User: The target is a DjlA co-chaperone N-terminal domain-containing protein from Gammaproteobacteria: MKLLNKLFPKLNDEVSNDNSSDIDQLQMATCILLIEVSKSDDDFDIQEQDKIKDLVKKKFNIPQDKIDSIFMYCNKEHDSMTSLYDWTEVINKECNYEQKCMIIGFMWDIAFTDSKIDKYEDFTIRKVADLIYVKHMDFIALKNDRAT

The starting minibinder is: QKSKSSSSSAIKIAIAIAALFLLIIIRIIRQRLKREEKGNEEEAEEEIERLMEKAFSTAIRFFTMLTESNN

Here is the predicted structure of the unmutated complex.
Amino acid sequence: MKLLNKLFPKLNDEVSNDNSSDIDQLQMATCILLIEVSKSDDDFDIQEQDKIKDLVKKKFNIPQDKIDSIFMYCNKEHDSMTSLYDWTEVINKECNYEQKCMIIGFMWDIAFTDSKIDKYEDFTIRKVADLIYVKHMDFIALKNDRAT
Amino acid sequence: QKSKSSSSSAIKIAIAIAALFLLIIIRIIRQRLKREEKGNEEEAEEEIERLMEKAFSTAIRFFTMLTESNN
């Protein structure tokens, strides 16, 4: 079962290549998600979005016609998963408290990739934790568990 | 025989979780792009590559864990 088909069933008509390897489809799904998230982040301007587009194209070696199709899809379609509040609303409806804590823990795992926490990363994780009702003590404990 | 046909709900949860993880990654990428403008272009690109690989594997692992525990 292909991950891309699970994540973005509508994209199967435009950008999916059913003969692609699982790694290629994972890369394509990652690119689509990065573009969608960058467009929904109010702090990003158009120049920063263009730079992300170029980095994604270069890093994943995506043919120009495929990357253009992905951008056309992302620009044309405003689906139900386009904002932080849409994403956190799904988490609140479908996840229990333990799962919410796991989500916050994994966000800290990603933030500690560089061995330091930037103020922007802390603020973003705190905002998500507030929106999904993770208690402040658990937010701090999850951060401390990942710190050196 | 009743099948587990709640895959639509699981897909929504997976998308929401992946988007949250990518939000953090995009914030990190933004900081690296600011370094690139200051002349640290090669170092910033390498850091972005490591972050994208980490984020991709983390999102896939978490999605797999969440769909298995909900099933």
């Amino acid at each position: 079962m292909k991950l891309l088909n699970k994540l973005f069933p509508k994209l199967n008509d435009e950008v999916s290549n059913d003969n692609s390897s699982d790694i290629d489809q994972l890369q394509m799904a990652t690119c689509i998600l990065l573009i969608e998230v960058s467009k929904s982040d109010d702090d990003f301007d158009i120049q920063e979005q263009d730079k992300i587009k170029d980095l994604v194209k270069k890093k994943f070696n995506i043919p120009q016609d495929k990357i253009d199709s992905i951008f056309m899809y992302c620009n044309k379609e405003h689906d139900s998963m386009t904002s932080l509040y849409d994403w956190t609303e799904v988490i609140n409806k479908e996840c229990n408290y333990e799962q919410k804590c796991m989500i916050i823990g994994f966000m800290w795992d990603i933030a500690f990739t560089d061995s330091k926490i930037d103020k922007y990363e802390d603020f973003t994780i705190r905002k998500v934790a507030d929106l999904i009702y993770v208690k402040h003590m658990d937010f701090i404990a999850l951060k401390n568990d990942r710190a050196t | 025989q009743k099948s587990k046909s709640s895959s639509s709900s699981a897909i929504k949860i997976a998308i929401a979780i992946a988007a949250l993880f990518l939000l953090i990654i995009i914030r990190i990428i933004r900081q690296r792009l600011k370094r690139e403008e200051k002349g640290n272009e090669e170092e910033a690109e390498e850091e972005i590559e490591r972050l994208m690989e980490k984020a991709f594997s983390t999102a896939i692992r978490f999605f797999t864990m969440l769909t298995e525990s909900n099933n």

Where does it sit?

Advisor: Its two helices lie against a largely hydrophobic, helical surface bordered by acidic loops. All structures here are modeled, so every effect on binding is a prediction. Substitutions are in the binder, and the residues they touch belong to the target.

User: What happens with L22M and R30K?

Advisor: Binder Leu22 packs against target Leu33, Leu34 and Val37, while Arg30 touches Asp43 and Phe44 and pairs with Glu48. The design is predicted to bind more tightly and becomes the baseline. Met22 also reaches Thr30, perhaps filling the space better. Lys30 loses the Glu48 salt bridge but keeps a hydrogen bond to Asp43's backbone.

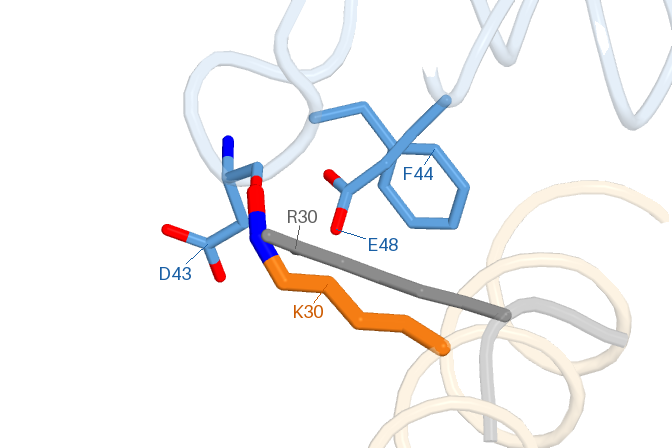
R30K near Asp43, Phe44 and Glu48, with the old side chain gray, the new orange and target residues blue. Each close-up shows one of several predicted models, with close polar atoms joined by dashes; the description keeps to bonds found in a majority of the models.

User: And L33Y with L51I?

Advisor: Binder Leu33 rests on Lys51, and Leu51 grazes Ile110. Predicted affinity is about the same, so the baseline stays. Tyr33 only brushes Leu55 and Ile51 meets Thr113, apparently an even trade.

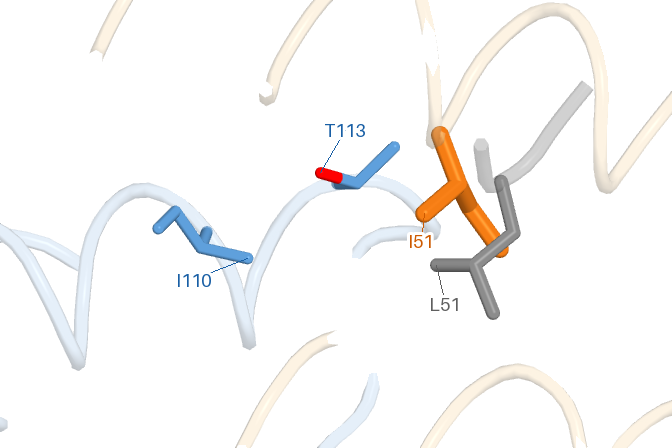
L51I near Ile110 and Thr113.

User: What about M22Q and E49L?

Advisor: Met22 sits in the patch around Val37, and Glu49 has no steady partner. The calculation has no real preference, and neither is kept. Gln22 retains target Leu33 and Val37, Leu49 meets Lys59, and the binder shifts, which may offset the lost packing.

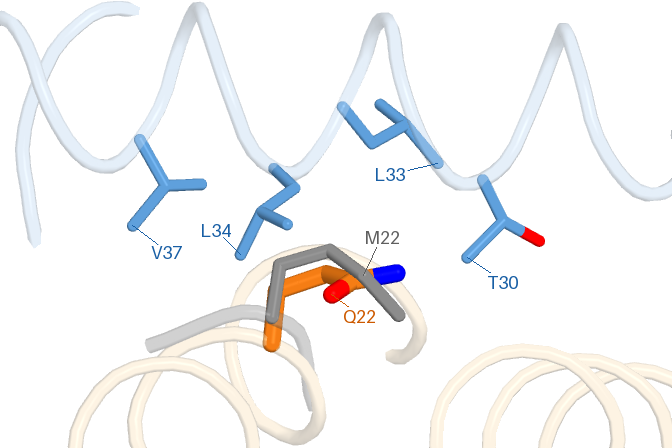
M22Q near target Thr30, Leu33, Leu34 and Val37.

User: How do A18V and Q31R fare?

Advisor: Ala18 hardly reaches target Leu33, and Gln31 lies against Asp118 and Tyr120. The pair is expected to enhance affinity and joins the baseline. The binder shifts, with Val18 packing on Thr30 and Leu33, and Arg31 forming salt bridges to Asp114, Asp118 and Glu121. Added packing and complementary charge could both contribute.

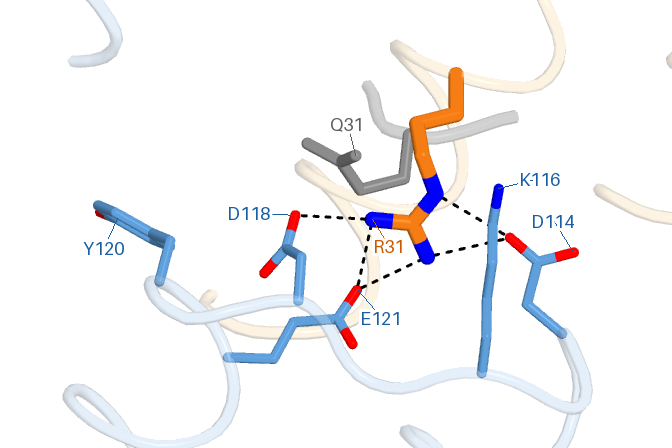
Q31R near Asp114, Asp118, Tyr120 and Glu121.

User: What do K12E and K30N do?

Advisor: Lys12 skims Leu11, Asn12 and Val90, while Lys30 contacts Asp43 and Phe44. Predicted binding hardly changes, and the baseline stands. Glu12 remains peripheral, and Asn30 hydrogen-bonds to Asp43's backbone, suggesting that this position can do without a charge.

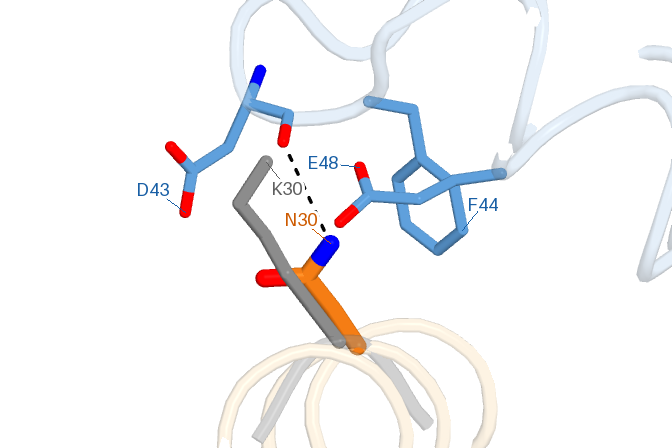
K30N near Asp43, Phe44 and Glu48.

User: And I26F with L33E?

Advisor: Ile26 packs on Val37, Ser38 and Phe44, and binder Leu33 on Glu48 and Lys51. This design is predicted to bind more weakly and is dropped. Phe26 loses Val37, and Glu33 puts a negative charge beside Glu48. Poorer fit or repulsion could be responsible.

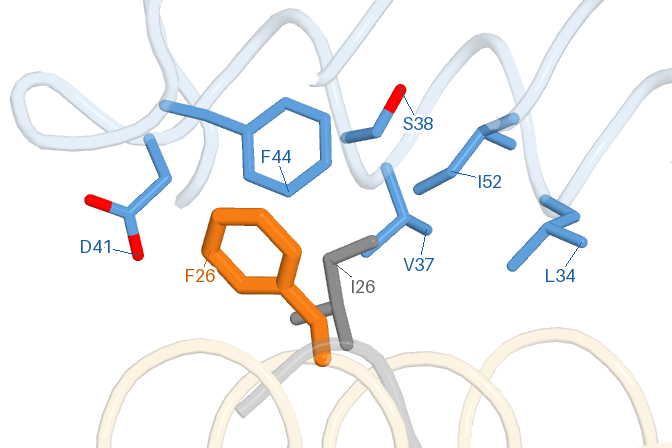
I26F near Val37, Ser38 and Phe44.

User: What about I17V and E36R?

Advisor: Ile17 touches Ile103, and Glu36 pairs with Lys51. The model sees little difference, so neither carries forward. Val17 still reaches Ile103, while Arg36 has no stable partner, so that salt bridge seems dispensable.

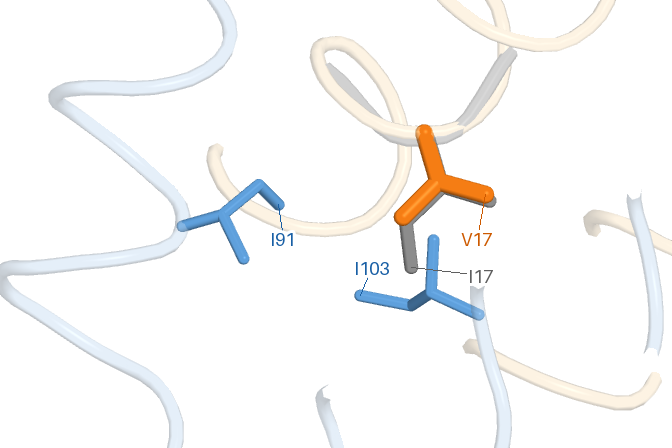
I17V near Ile91 and Ile103.

User: How about R31H and L51F?

Advisor: Arg31 bridges to Asp114, Asp118 and Glu121, and Leu51 now touches Thr113. The pair is disfavored by the calculation and set aside. His31 hydrogen-bonds to Asp118, but being mostly uncharged, it forms no salt bridges. That is a plausible cost, though Phe51, which adds Ile110, may also matter.

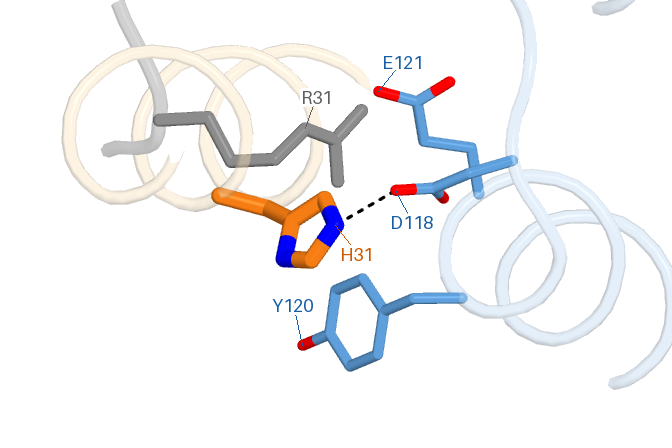
R31H near Asp118, Tyr120 and Glu121, with the old binder laid onto the new pose.

User: What happens with I17L and I28K?

Advisor: Ile17 contacts Ile103, while Ile28 grazes Ile110, Ala111 and Glu121. The design is predicted to bind much more tightly and becomes the baseline. Leu17 adds Phe106. Lys28 hydrogen-bonds to Ala111's backbone and pairs with Asp114 and Glu121. Both look like better matches to their surroundings, but their shares cannot be separated here.

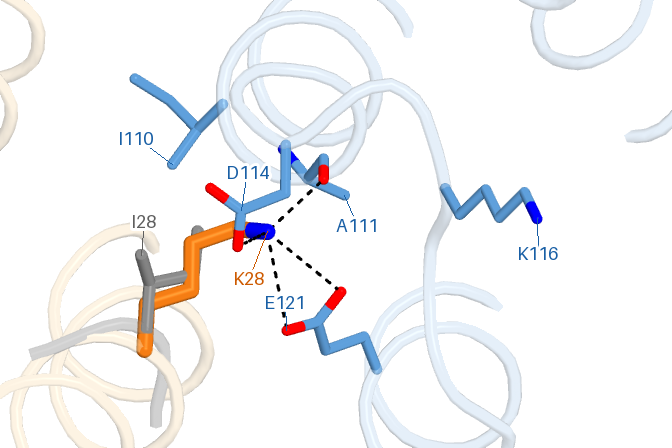
I28K near Ala111, Asp114 and Glu121.

User: And I13L with E49F?

Advisor: Ile13 packs on Glu94 and Cys95, while Glu49 now pairs with Lys58 and touches Lys59. The result is far less likely to bind, by the model, and is discarded. Leu13 trades Cys95 for Val90, and Phe49 lies on Leu55 and both lysines without a salt bridge. Binder Ser7 and Ile11 lose Asp22, so the first helix may be seated less well.

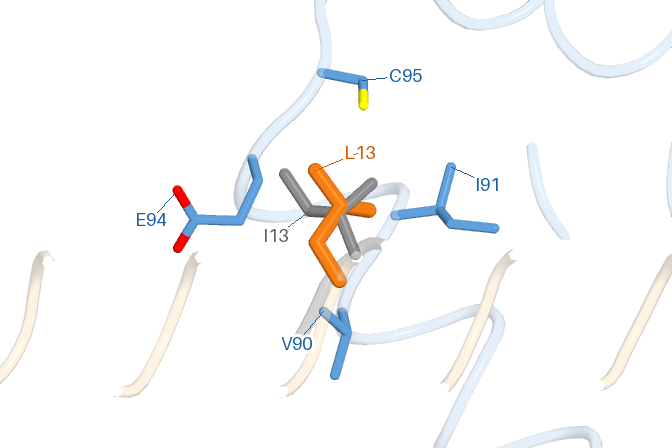
I13L near Val90, Glu94 and Cys95.

User: What do S7R and I15R do?

Advisor: Ser7 hydrogen-bonds to Asp22, and Ile15 packs against Phe8, Ala29 and Trp87. These substitutions are expected to reduce affinity sharply and are not kept. Arg7 gains a salt bridge to Asp22, but Arg15 only skims Gln25, Leu26, Ala29 and Leu33. A charge in this hydrophobic spot is the likelier problem.

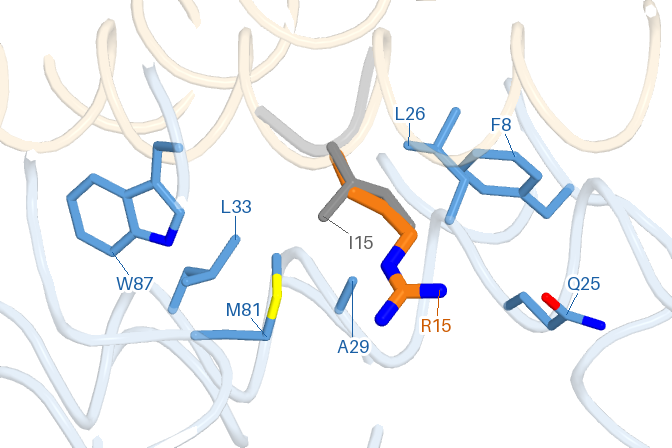
I15R near Phe8, Leu26, Ala29 and Trp87.

User: What if E49F comes with F63Y?

Advisor: Glu49 contacts Lys58 and Lys59, and Phe63 rests on Asp22 and Ile23. Predicted affinity is essentially level, leaving the baseline in place. Phe49 packs as before, and Tyr63 adds a hydrogen bond to Asp22. This points to I13L as the cause of the earlier drop, unless Tyr63 compensates here.

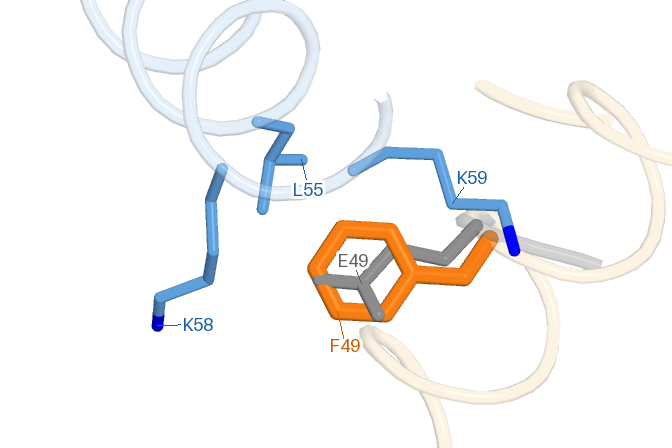
E49F near Leu55, Lys58 and Lys59.

User: How do V18A and M52L fare?

Advisor: Val18 packs on target Thr30 and Leu33, and Met52 on Leu34, Leu55, Val56 and Phe60. The pair is strongly disfavored by the calculation and dropped. Ala18 scarcely reaches Leu33, while Leu52 touches only Leu55 and Lys59. Both probably leave hydrophobic space unfilled.

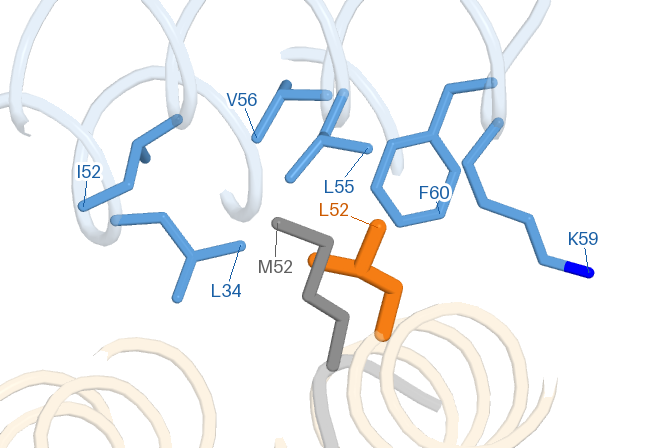
M52L near Leu34, Leu55, Val56 and Phe60.

User: And A14F with E49W?

Advisor: Ala14 sits against Leu26, and Glu49 against Lys58 and Lys59. Binding is predicted to be weaker, so the baseline holds. Trp49 covers Leu55, Val56, Lys59 and Phe60, but Phe14 leaves Leu26 and just brushes Leu7. Nearby binder residues lose Asp22 and Cys95, suggesting that the ring at 14 fits poorly.

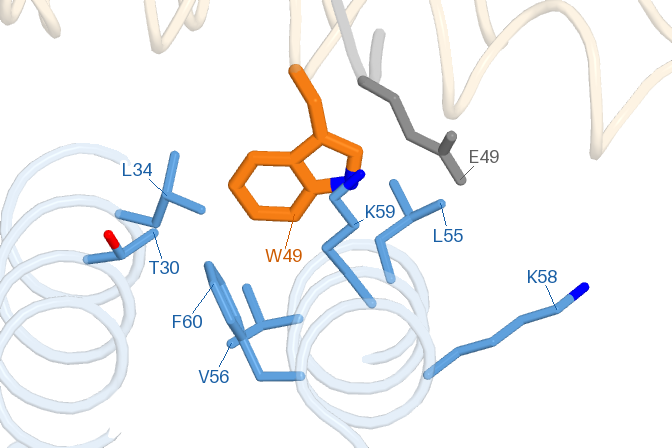
E49W near Leu55, Val56, Lys59 and Phe60.

User: What about A14W and L23V?

Advisor: Ala14 touches Leu26, and Leu23 touches Thr124. This design is much less likely to bind, by the model, and is set aside. Trp14 contacts Phe8 and Leu26, and Val23 adds Trp87, yet binder Ser7 and Ile11 again lose Asp22. Bulk at 14 may displace the helix, though L23V could share the blame.

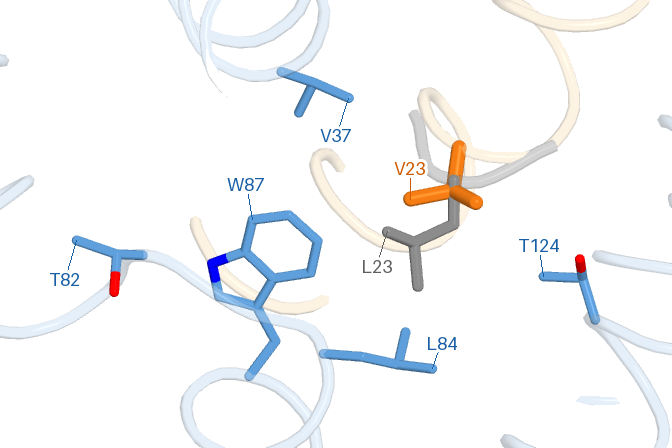
L23V near Trp87 and Thr124.

User: What do K28F and I60L do?

Advisor: Lys28 engages Ala111, Asp114 and Glu121, and Ile60 touches Ile23. The calculation rates this about equal, and the baseline remains. Phe28 merely packs on Asp114, while Leu60 adds Leu26. The contacts do not readily explain the tie: either Lys28's salt bridges matter less than they appear to, or Leu60 makes up for them.

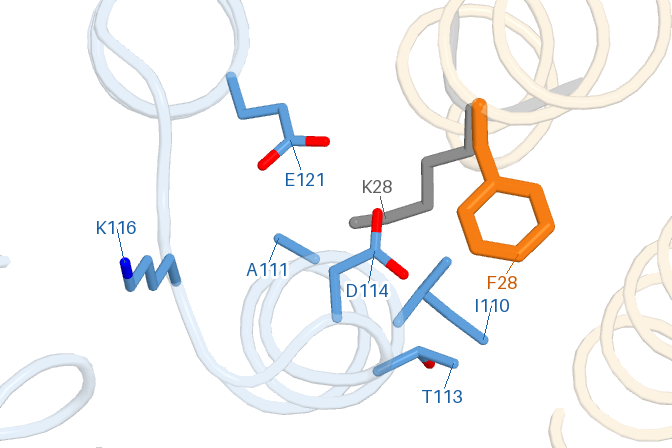
K28F near Ala111, Asp114 and Glu121.

User: And A55I with M65L?

Advisor: Ala55 grazes Ile110, and Met65 rests on Met102. Expected affinity barely moves, and neither is adopted. Ile55 reaches Thr30, Leu34 and Ile110, while Leu65 keeps Met102. Losses elsewhere, including binder Ile25's contact with Ile110, may cancel the extra packing.

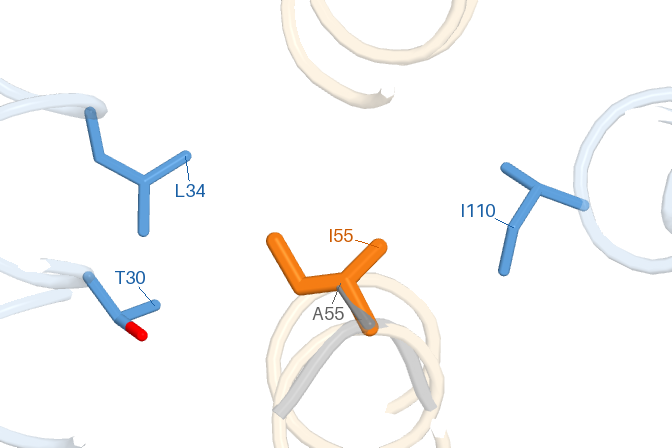
A55I near Thr30, Leu34 and Ile110.

User: Which design is best overall?

Advisor: The one carrying I17L, A18V, L22M, I28K, R30K and Q31R. It has a confidently modeled interface and is predicted to bind much more tightly than the start: QKSKSSSSSAIKIAIALVALFMLIIIRKIKRRLKREEKGNEEEAEEEIERLMEKAFSTAIRFFTMLTESNN

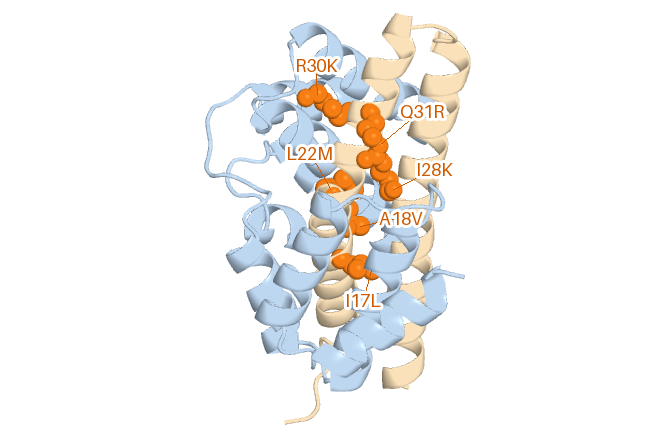
The final complex, with the target pale blue, the binder pale orange and side chains that differ from the start as orange spheres.

User: What does this target want from a binder?

Advisor: The predictions favor a well-fitted hydrophobic core. On the binder's first helix, that means Ile13 at Cys95, Ile15 at Phe8 and Trp87, Leu17 at Ile103 and Phe106, Val18 at Thr30 and Leu33, and Ile26 at Val37 and Phe44. Leu20, Phe21 and Ile24 also pack against Met107, though no step tests them. On the second helix, flexible Met52 suits the patch around Val56 and Phe60.

Beside acidic Asp114, Asp118 and Glu121, the predictions favor arginine at binder position 31. Lysine suits 28 but may be replaceable, and positions 22 and 30 appear tolerant.

Since substitutions come in pairs, the cautions are inferences: avoid large rings at binder positions 14 and 26, charge at 15, an acid at 33 beside Glu48, and reduced packing at 18 and 52. Even swapping isoleucine for leucine at 13 looks risky.